The target is a spore coat protein from a Bacillota bacterium.

Target sequence (residues cited without a prefix): MVQTQGLTPTESWFAHEQLSKEQLCLKKCGIYSNQIQDPQLKGSVQRLIDSCQRHVNALQGIVGQTNM

Starting antibody Fv (heavy chain H:, light chain L:, each numbered sequentially): VH: QVQLVQSGAEVKKPGSSVKVSCKASGGLPKFYRISWVRQAPGQGLEWMGWIFIGVDYINYAQKFQGRVIITADESSNTAYMELNSLKSEDTAVYYCAKELFDYDEDDEDSDTYIMDIWGQGTMVTVSS VL: DIVLTQTPLSLPVSLGDQASISCRSSQSLVDSSGNNYLHWYLQKPGQSPKLLIYKASNRASGVPDRFSGSGSGTDFTLKISRVEAEDLGVYFCSQNLDKTTFTFGAGTKLELK

This is the structural model for those sequences.
Amino acid sequence: MVQTQGLTPTESWFAHEQLSKEQLCLKKCGIYSNQIQDPQLKGSVQRLIDSCQRHVNALQGIVGQTNM
Amino acid sequence: QVQLVQSGAEVKKPGSSVKVSCKASGGLPKFYRISWVRQAPGQGLEWMGWIFIGVDYINYAQKFQGRVIITADESSNTAYMELNSLKSEDTAVYYCAKELFDYDEDDEDSDTYIMDIWGQGTMVTVSS
Amino acid sequence: DIVLTQTPLSLPVSLGDQASISCRSSQSLVDSSGNNYLHWYLQKPGQSPKLLIYKASNRASGVPDRFSGSGSGTDFTLKISRVEAEDLGVYFCSQNLDKTTFTFGAGTKLELK
């Protein structure tokens, strides 16, 4: 059964928890990237940043918040 | 509707420094990039670097490495660009630009950043 | 460094003309999935640049459909089907193939004859 109006309590908790984890991923990757000089590793961390940004955008759409 | 408002025009002497501010407002994401781009009178556009707001990750164009310092105050959504050891050829309009993160759910390779919102520009004049 | 060469540098037109602006890249801007990291901007006199086209052919929000972008790899074209007064200004192409650094073409000035 597909709900068109909102999330169940469990789904809401998962989405918010996962959003928090992806936001932390972005912050950690930023700290690491500033300290990395190896071009291949820096490129790999940049791909991680982009992946985390993509996940944050998707999860924010699900939870209906754009600023938090 | 995101807006970028920059600090006012500056007149500087050679050898000094300038710090331009760029305040973002409106419906901002938690994590976004601000680029700095300059344009000398009658010339084209030249990318200087960006800062990833919320992540505090910075990249500089090779030409400006060692002379430019880009910072931000995340709590006020304000980015700063400081250019040191000014010369007459640094006379230009300095723009900040917010980058849109453009992505396709089905193509992770397509992710990129595109400058879509620009500040009004800050004229910096370097003269003896 | 990736160099973008725009032609022509100046394009005189009459209102209602079709206009075509070229951007050539020193390196291919297409990835293995077919995405082209070439973008177009318009800077009207006394104004900041504004995004017109991203990823070679996608119109930015609010851009009229008389603007179209095409091309792939090293050769890109911006077309304006019927030039209006508000279209006058300088057009820049830009690339960010590595998703981190940007370069710009020198610009094409669209001006009245």
């Amino acid at each position: 059964m597909v709900q068109t109006q909102g999330l169940t309590p469990t789904e809401s908790w998962f989405a918010h928890e996962q959003l928090s984890k992806e936001q932390l991923c972005l912050k950690k990757c930023g700290i690491y990237s500033n300290q990395i000089q190896d071009p291949q590793l820096k490129g790999s961390v940049q791909r991680l940043i982009d992946s985390c940004q993509r996940h944050v955008n998707a999860l924010q759409g699900i939870v209906g918040q754009t600023n938090m | 509707q995101v807006q970028l408002v920059q600090s006012g025009a500056e007149v500087k002497k050679p050898g000094s420094s300038v710090k331009v501010s760029c305040k973002a407002s409106g419906g901002l994401p938690k994590f976004y990039r601000i680029s700095w781009v300059r344009q000398a009178p009658g010339q084209g556009l030249e990318w200087m670097g960006w800062i990833f707001i919320g992540v505090d990750y910075i990249n500089y164009a090779q030409k400006f490495q060692g002379r430019v310092i880009i910072t931000a105050d995340e709590s006020s959504n304000t980015a700063y660009m400081e250019l040191n050891s000014l010369k007459s050829e640094d006379t230009a309009v300095y723009y900040c630009a917010k980058e849109l993160f453009d992505y396709d759910e089905d193509d992770e390779d397509s992710d990129t950043y595109i400058m879509d919102i620009w500040g009004q520009g800050t004229m910096v004049t370097v003269s003896s | 460094d990736i160099v973008l060469t725009q032609t022509p540098l100046s394009l005189p037109v009459s209102l209602g003309d079709q206009a075509s602006i070229s951007c050539r890249s020193s390196q291919s801007l297409v990835d293995s999935s077919g995405n082209n990291y070439l973008h177009w901007y318009l800077q009207k006199p006394g104004q900041s640049p504004k995004l017109l086209i991203y990823k070679a052919s996608n119109r930015a929000s609010g851009v009229p459909d008389r603007f179209s972008g095409s091309g792939s790899g090293t050769d890109f074209t911006l077309k304006i089907s019927r030039v209006e007064a508000e279209d006058l200004g300088v057009y820049f192409c830009s690339q960010n193939l590595d998703k981190t650094t940007f370069t710009f073409g020198a610009g094409t000035k669209l001006e009245l004859k």

All structures and changes in binding described here come from computation, not from measurement.

## Variant 1: H:52 and L:100

The substitutions are H:phenylalanine 52 to histidine and L:threonine 100 to aspartate. H:Phe52, in CDR-H2, packs against Ile49, while L:Thr100, in CDR-L3, only grazes Gln46.

By the model's reckoning, this variant binds more strongly than the starting design, and it becomes the running best. H:His52 hydrogen-bonds to Gln53, and L:Asp100 forms a salt bridge with Arg47. Either polar pairing could account for the gain.

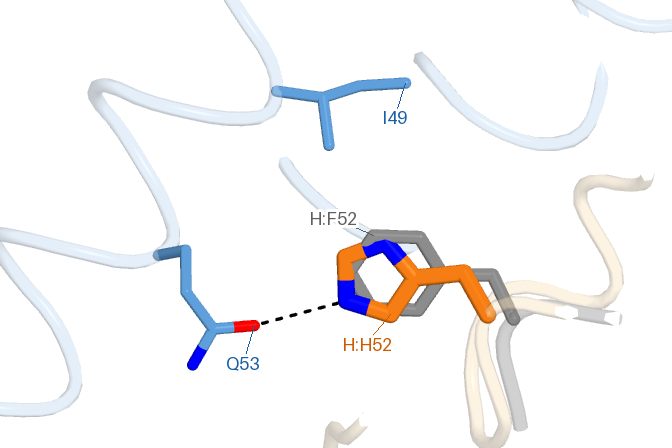
H:Phe52 to histidine near Ile49 and Gln53, with the old side chain gray, the new one orange and target residues blue. Throughout, dashed lines are the polar contacts of just the one model drawn; a bond that most other predictions lack is treated as absent in the text.

## Variant 2: H:52

Next comes H:histidine 52 to asparagine, replacing the hydrogen-bond partner of Gln53.

The substitution is predicted to reduce affinity. H:Asn52 loses the bond and only brushes Ile49. Asparagine can form hydrogen bonds too, but its shorter reach probably leaves Gln53 out of range.

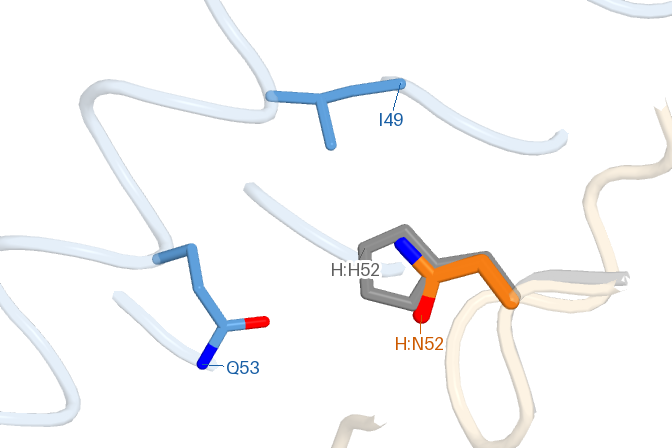
H:His52 to asparagine, with Ile49 and Gln53.

## Variant 3: H:27, H:111 and H:113

This variant combines H:glycine 27 to glutamate, H:aspartate 111 to arginine and H:tyrosine 113 to phenylalanine. H:Gly27 has no stable target contact. In CDR-H3, H:Asp111 forms a salt bridge with Arg54, and H:Tyr113 packs against and hydrogen-bonds to Asp50.

The variant is a far weaker predicted binder than the running best. It yields no reliable pose, so its contacts are unknown. Plausibly, arginine repels Arg54 and phenylalanine misses the hydroxyl that bonded Asp50.

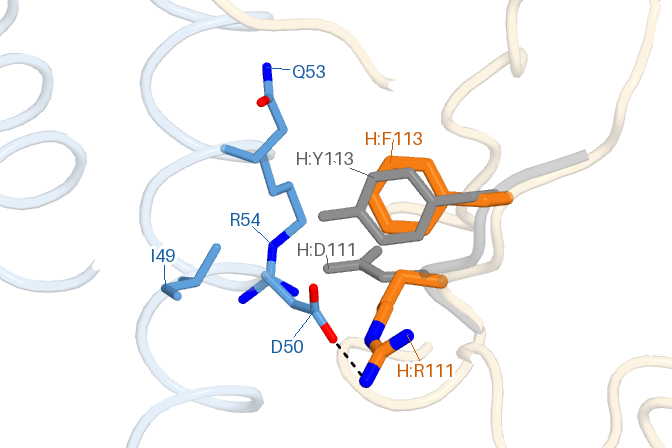
H:Asp111 to arginine and H:Tyr113 to phenylalanine, with Asp50 and Arg54.

## Variant 4: H:103 and H:111

Here we have H:tyrosine 103 to valine and H:aspartate 111 to glutamine. H:Tyr103 lies against Arg54 and Asn57, and H:Asp111 pairs with the charge of Arg54.

This variant probably binds worse, according to the model. H:Val103 keeps Arg54 but loses Asn57, and H:Gln111 turns the salt bridge into a neutral hydrogen bond. Reduced packing, the lost charge or both may be responsible.

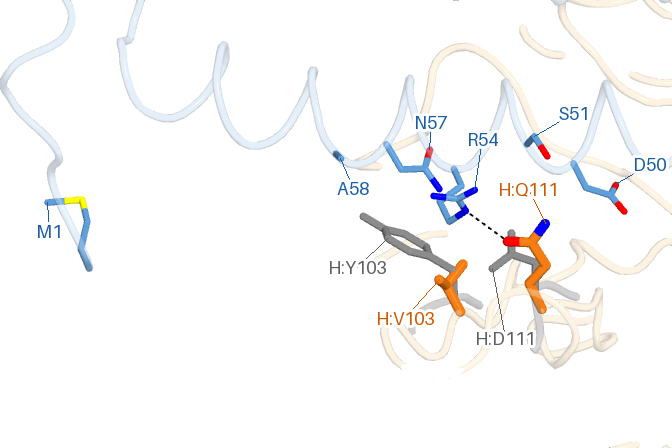
H:Tyr103 to valine and H:Asp111 to glutamine, with Asp50, Arg54 and Asn57.

## Variant 5: H:31

The substitution is H:phenylalanine 31 to valine, in CDR-H1, where the ring rests on Gln23, Leu26 and Lys27.

The variant is computed to bind about as well as the running best, which stays in place. H:Val31 touches Leu26, Gln53 and Val56, and its backbone bonds to Gln53. H:Lys30 gains Gln23 and Gln60, while H:Tyr57 leaves Ile49. Gains and losses apparently balance.

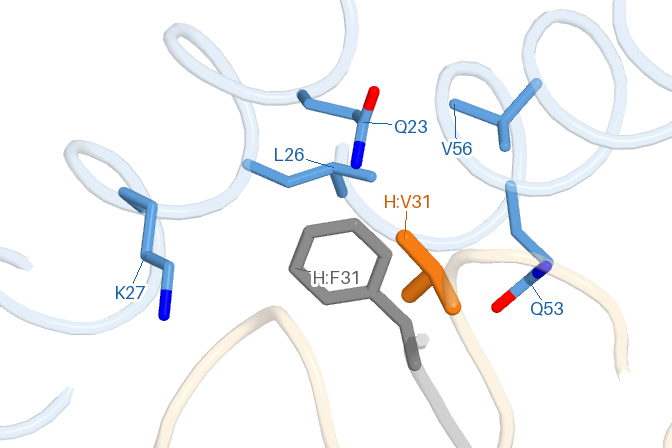
H:Phe31 to valine, with Gln23, Leu26, Lys27, Gln53 and Val56.

## Variant 6: H:52, H:55 and H:104

The substitutions are H:histidine 52 to tyrosine, H:valine 55 to tyrosine and H:aspartate 104 to serine. H:His52 bonds to Gln53, H:Val55 touches Leu26, and H:Asp104 makes a backbone hydrogen bond with Arg54.

By the model's reckoning, this is a weaker binder than the running best. Two large rings might crowd CDR-H2, but without a trustworthy pose that remains a guess.

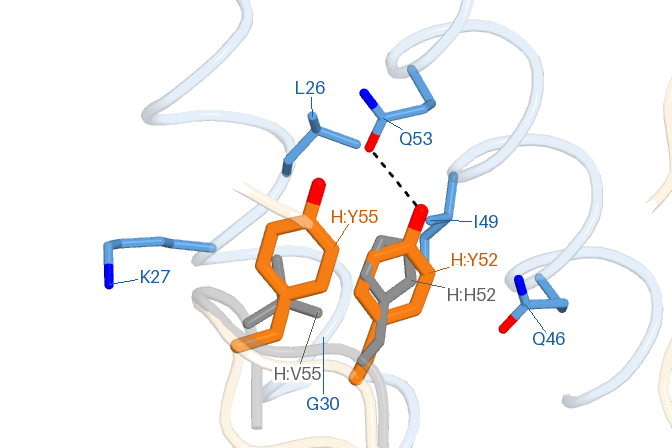
H:His52 and H:Val55 each changed to tyrosine, with Leu26, Ile49 and Gln53.

## Variant 7: H:103 and H:111

Now consider H:tyrosine 103 to leucine with H:aspartate 111 to glycine. The tyrosine covers Arg54 and Asn57, and the aspartate holds its salt bridge to Arg54.

The pair sharply reduces predicted affinity, and the model cannot place the binder with confidence. Removing a ring and a charge together may leave Arg54 poorly held, and glycine may also loosen the loop.

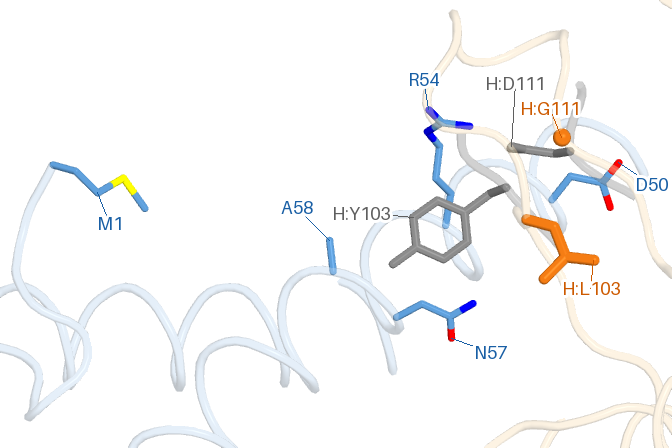
H:Tyr103 to leucine and H:Asp111 to glycine, with Arg54 and Asn57.

## Variant 8: H:31

The substitution is H:phenylalanine 31 to alanine, removing the ring that meets Gln23, Leu26 and Lys27.

This variant is a stronger predicted binder and becomes the running best. The H:Ala31 backbone bonds to Gln53, the H:Leu28 backbone bonds to Gln60, and H:Lys30 gains Gln23 and Val56, although H:Tyr57 loses some contact. Valine also made the Gln53 bond without improving matters, so that bond alone is not the explanation. The smaller alanine may let the whole loop settle better.

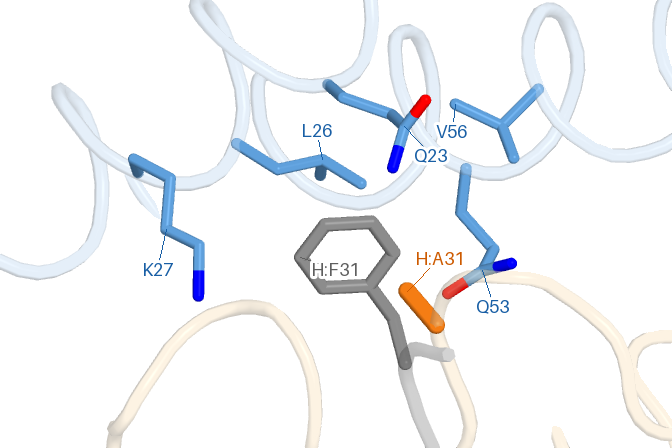
H:Phe31 to alanine, with Gln23, Leu26, Lys27, Gln53 and Val56.

## Variant 9: H:30, H:57 and H:111

This variant combines H:lysine 30 to phenylalanine, H:tyrosine 57 to valine and H:aspartate 111 to tyrosine. H:Lys30 contacts Leu19, Gln23, Val56 and Gln60. H:Tyr57 contacts Ser33, Lys42 and Gln46, and H:Asp111 pairs with Arg54.

The variant is expected to bind far better, and all three substitutions carry forward. H:Phe30 covers Gln23, Leu26 and Lys27, the patch once occupied by H:Phe31. H:Val57 sits on Gly30, and H:Tyr111 packs against and hydrogen-bonds to Asp50. Nearby, H:Val55 gains Ile49, H:Tyr103 gains Ala58, and the H:Glu105 backbone bonds to Arg54. Better packing across the site seems to outweigh the lost salt bridge, though no single substitution can take the credit.

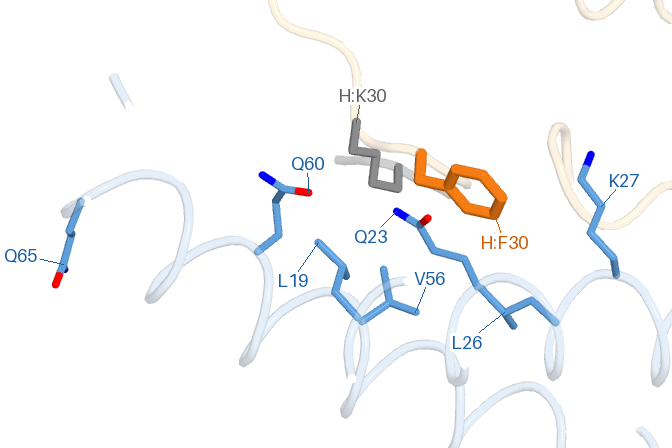
H:Lys30 to phenylalanine, with Leu19, Gln23, Leu26, Lys27, Val56 and Gln60.

## Variant 10: H:55

The substitution is H:valine 55 to tyrosine. The valine sits against the hydrophobic pair Leu26 and Ile49.

The variant is a much worse predicted binder than the running best. H:Tyr55 keeps both contacts and adds Lys27 and Gly30, but H:Phe30 loses Leu26 and Lys27, and H:Tyr103 loses Ala58. The rings at H:55 and H:30 probably compete for one patch, so a residue can touch more while the interface suffers.

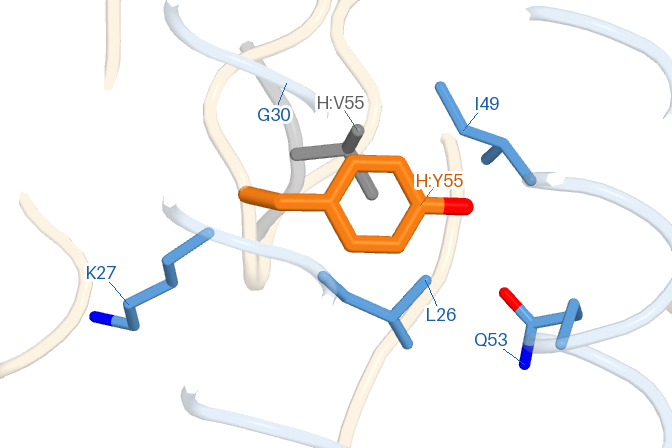
H:Val55 to tyrosine, with Leu26, Lys27, Gly30 and Ile49.

## Variant 11: H:101 and H:111

Here we have H:phenylalanine 101 to leucine and H:tyrosine 111 to lysine. H:Phe101 rests on Gln53 and Arg54, and H:Tyr111 bonds to Asp50.

By the model's reckoning, this variant binds more weakly. H:Leu101 keeps the same partners. H:Lys111 still touches Asp50 but loses the hydrogen bond and brings a positive charge close to Arg54. Repulsion may explain why H:Tyr103 and H:Asp104 also lose contacts, although the leucine could contribute.

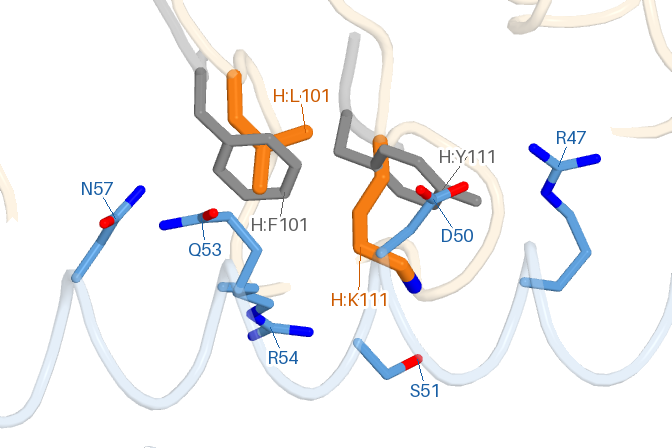
H:Phe101 to leucine and H:Tyr111 to lysine, with Asp50, Gln53 and Arg54.

## Variant 12: H:55 and H:113

The substitutions are H:valine 55 to threonine and H:tyrosine 113 to lysine. H:Val55 touches Leu26 and Ile49, and H:Tyr113 lies against Asp50 and bonds to it.

Together they greatly reduce predicted affinity. The more polar H:Thr55 loses Ile49. H:Lys113 forms a salt bridge with Asp50 but also approaches Arg47, while L:Asp100 ends up near the like-charged Asp50. Backbone bonds to Arg54 disappear too. The new salt bridge probably cannot repay these costs.

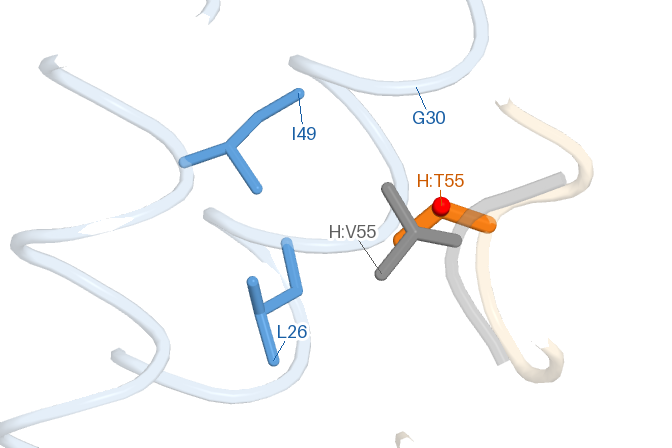
H:Val55 to threonine, with Leu26, Gly30 and Ile49.

## Variant 13: H:54 and L:98

This variant pairs H:glycine 54 to isoleucine with L:aspartate 98 to proline. The H:Gly54 backbone bonds to Lys27, and L:Asp98 only skims Arg47.

It is a far weaker predicted binder than the running best. H:Ile54 merely packs against Lys27, and L:Pro98 makes no lasting contact. Two salt bridges vanish: framework H:Glu74 with Lys27, and L:Asp100 with Arg47. Both new residues restrict the backbone and may distort their loops.

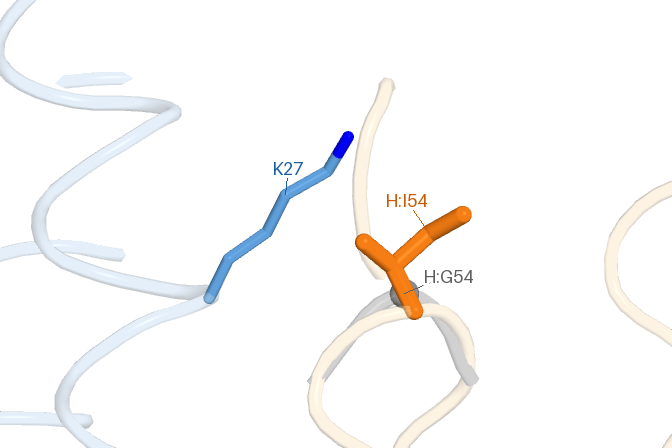
H:Gly54 to isoleucine, with Lys27.

## Variant 14: H:52, H:111 and L:100

Three positions return to their starting residues: H:histidine 52 to phenylalanine, H:tyrosine 111 to aspartate and L:aspartate 100 to threonine. In the running best they engage Gln53, Asp50 and Arg47, respectively.

The variant is expected to bind worse. H:Phe52 returns to Ile49, H:Asp111 regains Arg54, and L:Thr100 has no stable partner. As a group, the newer polar pairings appear more valuable than the original contacts.

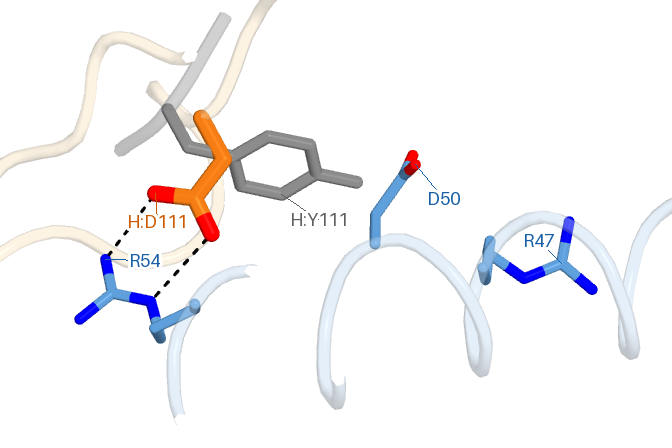
H:Tyr111 to aspartate, with Arg47, Asp50 and Arg54.

## Variant 15: H:30, H:54 and H:55

The substitutions are H:phenylalanine 30 to tyrosine, H:glycine 54 to aspartate and H:valine 55 to tyrosine. H:Phe30 covers Gln23, Leu26 and Lys27, H:Gly54 bonds to Lys27, and H:Val55 meets Leu26 and Ile49.

This variant is a much worse predicted binder than the running best. H:Tyr55 takes over the H:Phe30 patch, and H:Tyr30 shifts to Leu19 and Gln60. H:Asp54 hardly reaches Lys27, despite their opposite charges. The displacement echoes variant 10 and again suggests crowding.

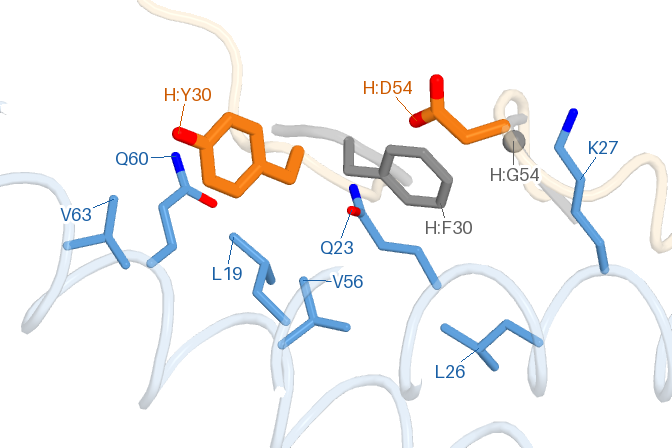
H:Phe30 to tyrosine and H:Gly54 to aspartate, with Leu19, Gln23, Leu26, Lys27 and Gln60.

## Variant 16: H:106

The substitution is H:aspartate 106 to asparagine, at a CDR-H3 position with only marginal contact to Arg54.

By the model's reckoning, binding is about the same, and the running best stands. H:Asn106 remains just as peripheral, so the charge here probably matters little. A new hydrogen bond from H:Tyr103 to the Ala58 backbone brings no clear benefit.

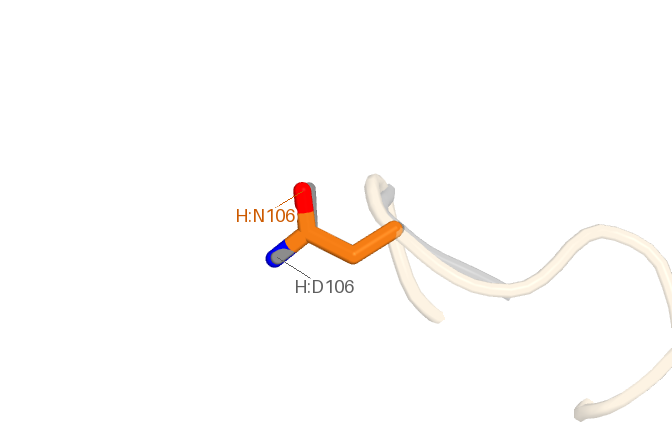
H:Asp106 to asparagine, with no target residue close enough to show.

## What the target favors

The best design overall is variant 9, which is predicted to bind far better than the start. It carries H:Phe30, H:Ala31, H:His52, H:Val57, H:Tyr111 and L:Asp100.

Final sequence: VH: QVQLVQSGAEVKKPGSSVKVSCKASGGLPFAYRISWVRQAPGQGLEWMGWIHIGVDVINYAQKFQGRVIITADESSNTAYMELNSLKSEDTAVYYCAKELFDYDEDDEDSYTYIMDIWGQGTMVTVSS VL: DIVLTQTPLSLPVSLGDQASISCRSSQSLVDSSGNNYLHWYLQKPGQSPKLLIYKASNRASGVPDRFSGSGSGTDFTLKISRVEAEDLGVYFCSQNLDKDTFTFGAGTKLELK

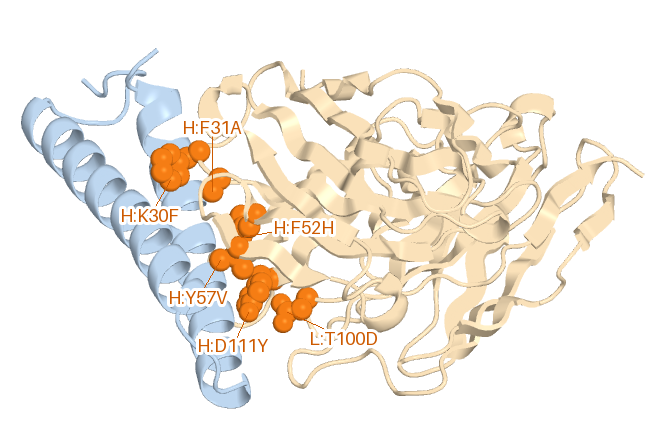
The whole final complex, with the target pale blue, the binder pale orange and side chains that differ from the start as orange spheres.

The site is helical, and the predictions favor a single ring over Gln23, Leu26 and Lys27, supplied by H:Phe30 with a small alanine beside it at H:31. They favor histidine at H:52 to reach Gln53, and compact valine at H:55 against Leu26 and Ile49.

Other preferences rest on combined substitutions and are less certain. These include glycine at H:54, valine at H:57, aromatic rings at H:101 and H:103 along Arg54, tyrosines at H:111 and H:113 bonding to Asp50, and an acid at L:100 facing Arg47.

The predictions argue against a bulky ring at H:55, and more tentatively against stiffening the loops at H:54 or L:98. They also disfavor positive charges at H:111 and H:113, probably because Asp50 is flanked by Arg47 and Arg54, making neutral hydrogen-bond donors the safer partners.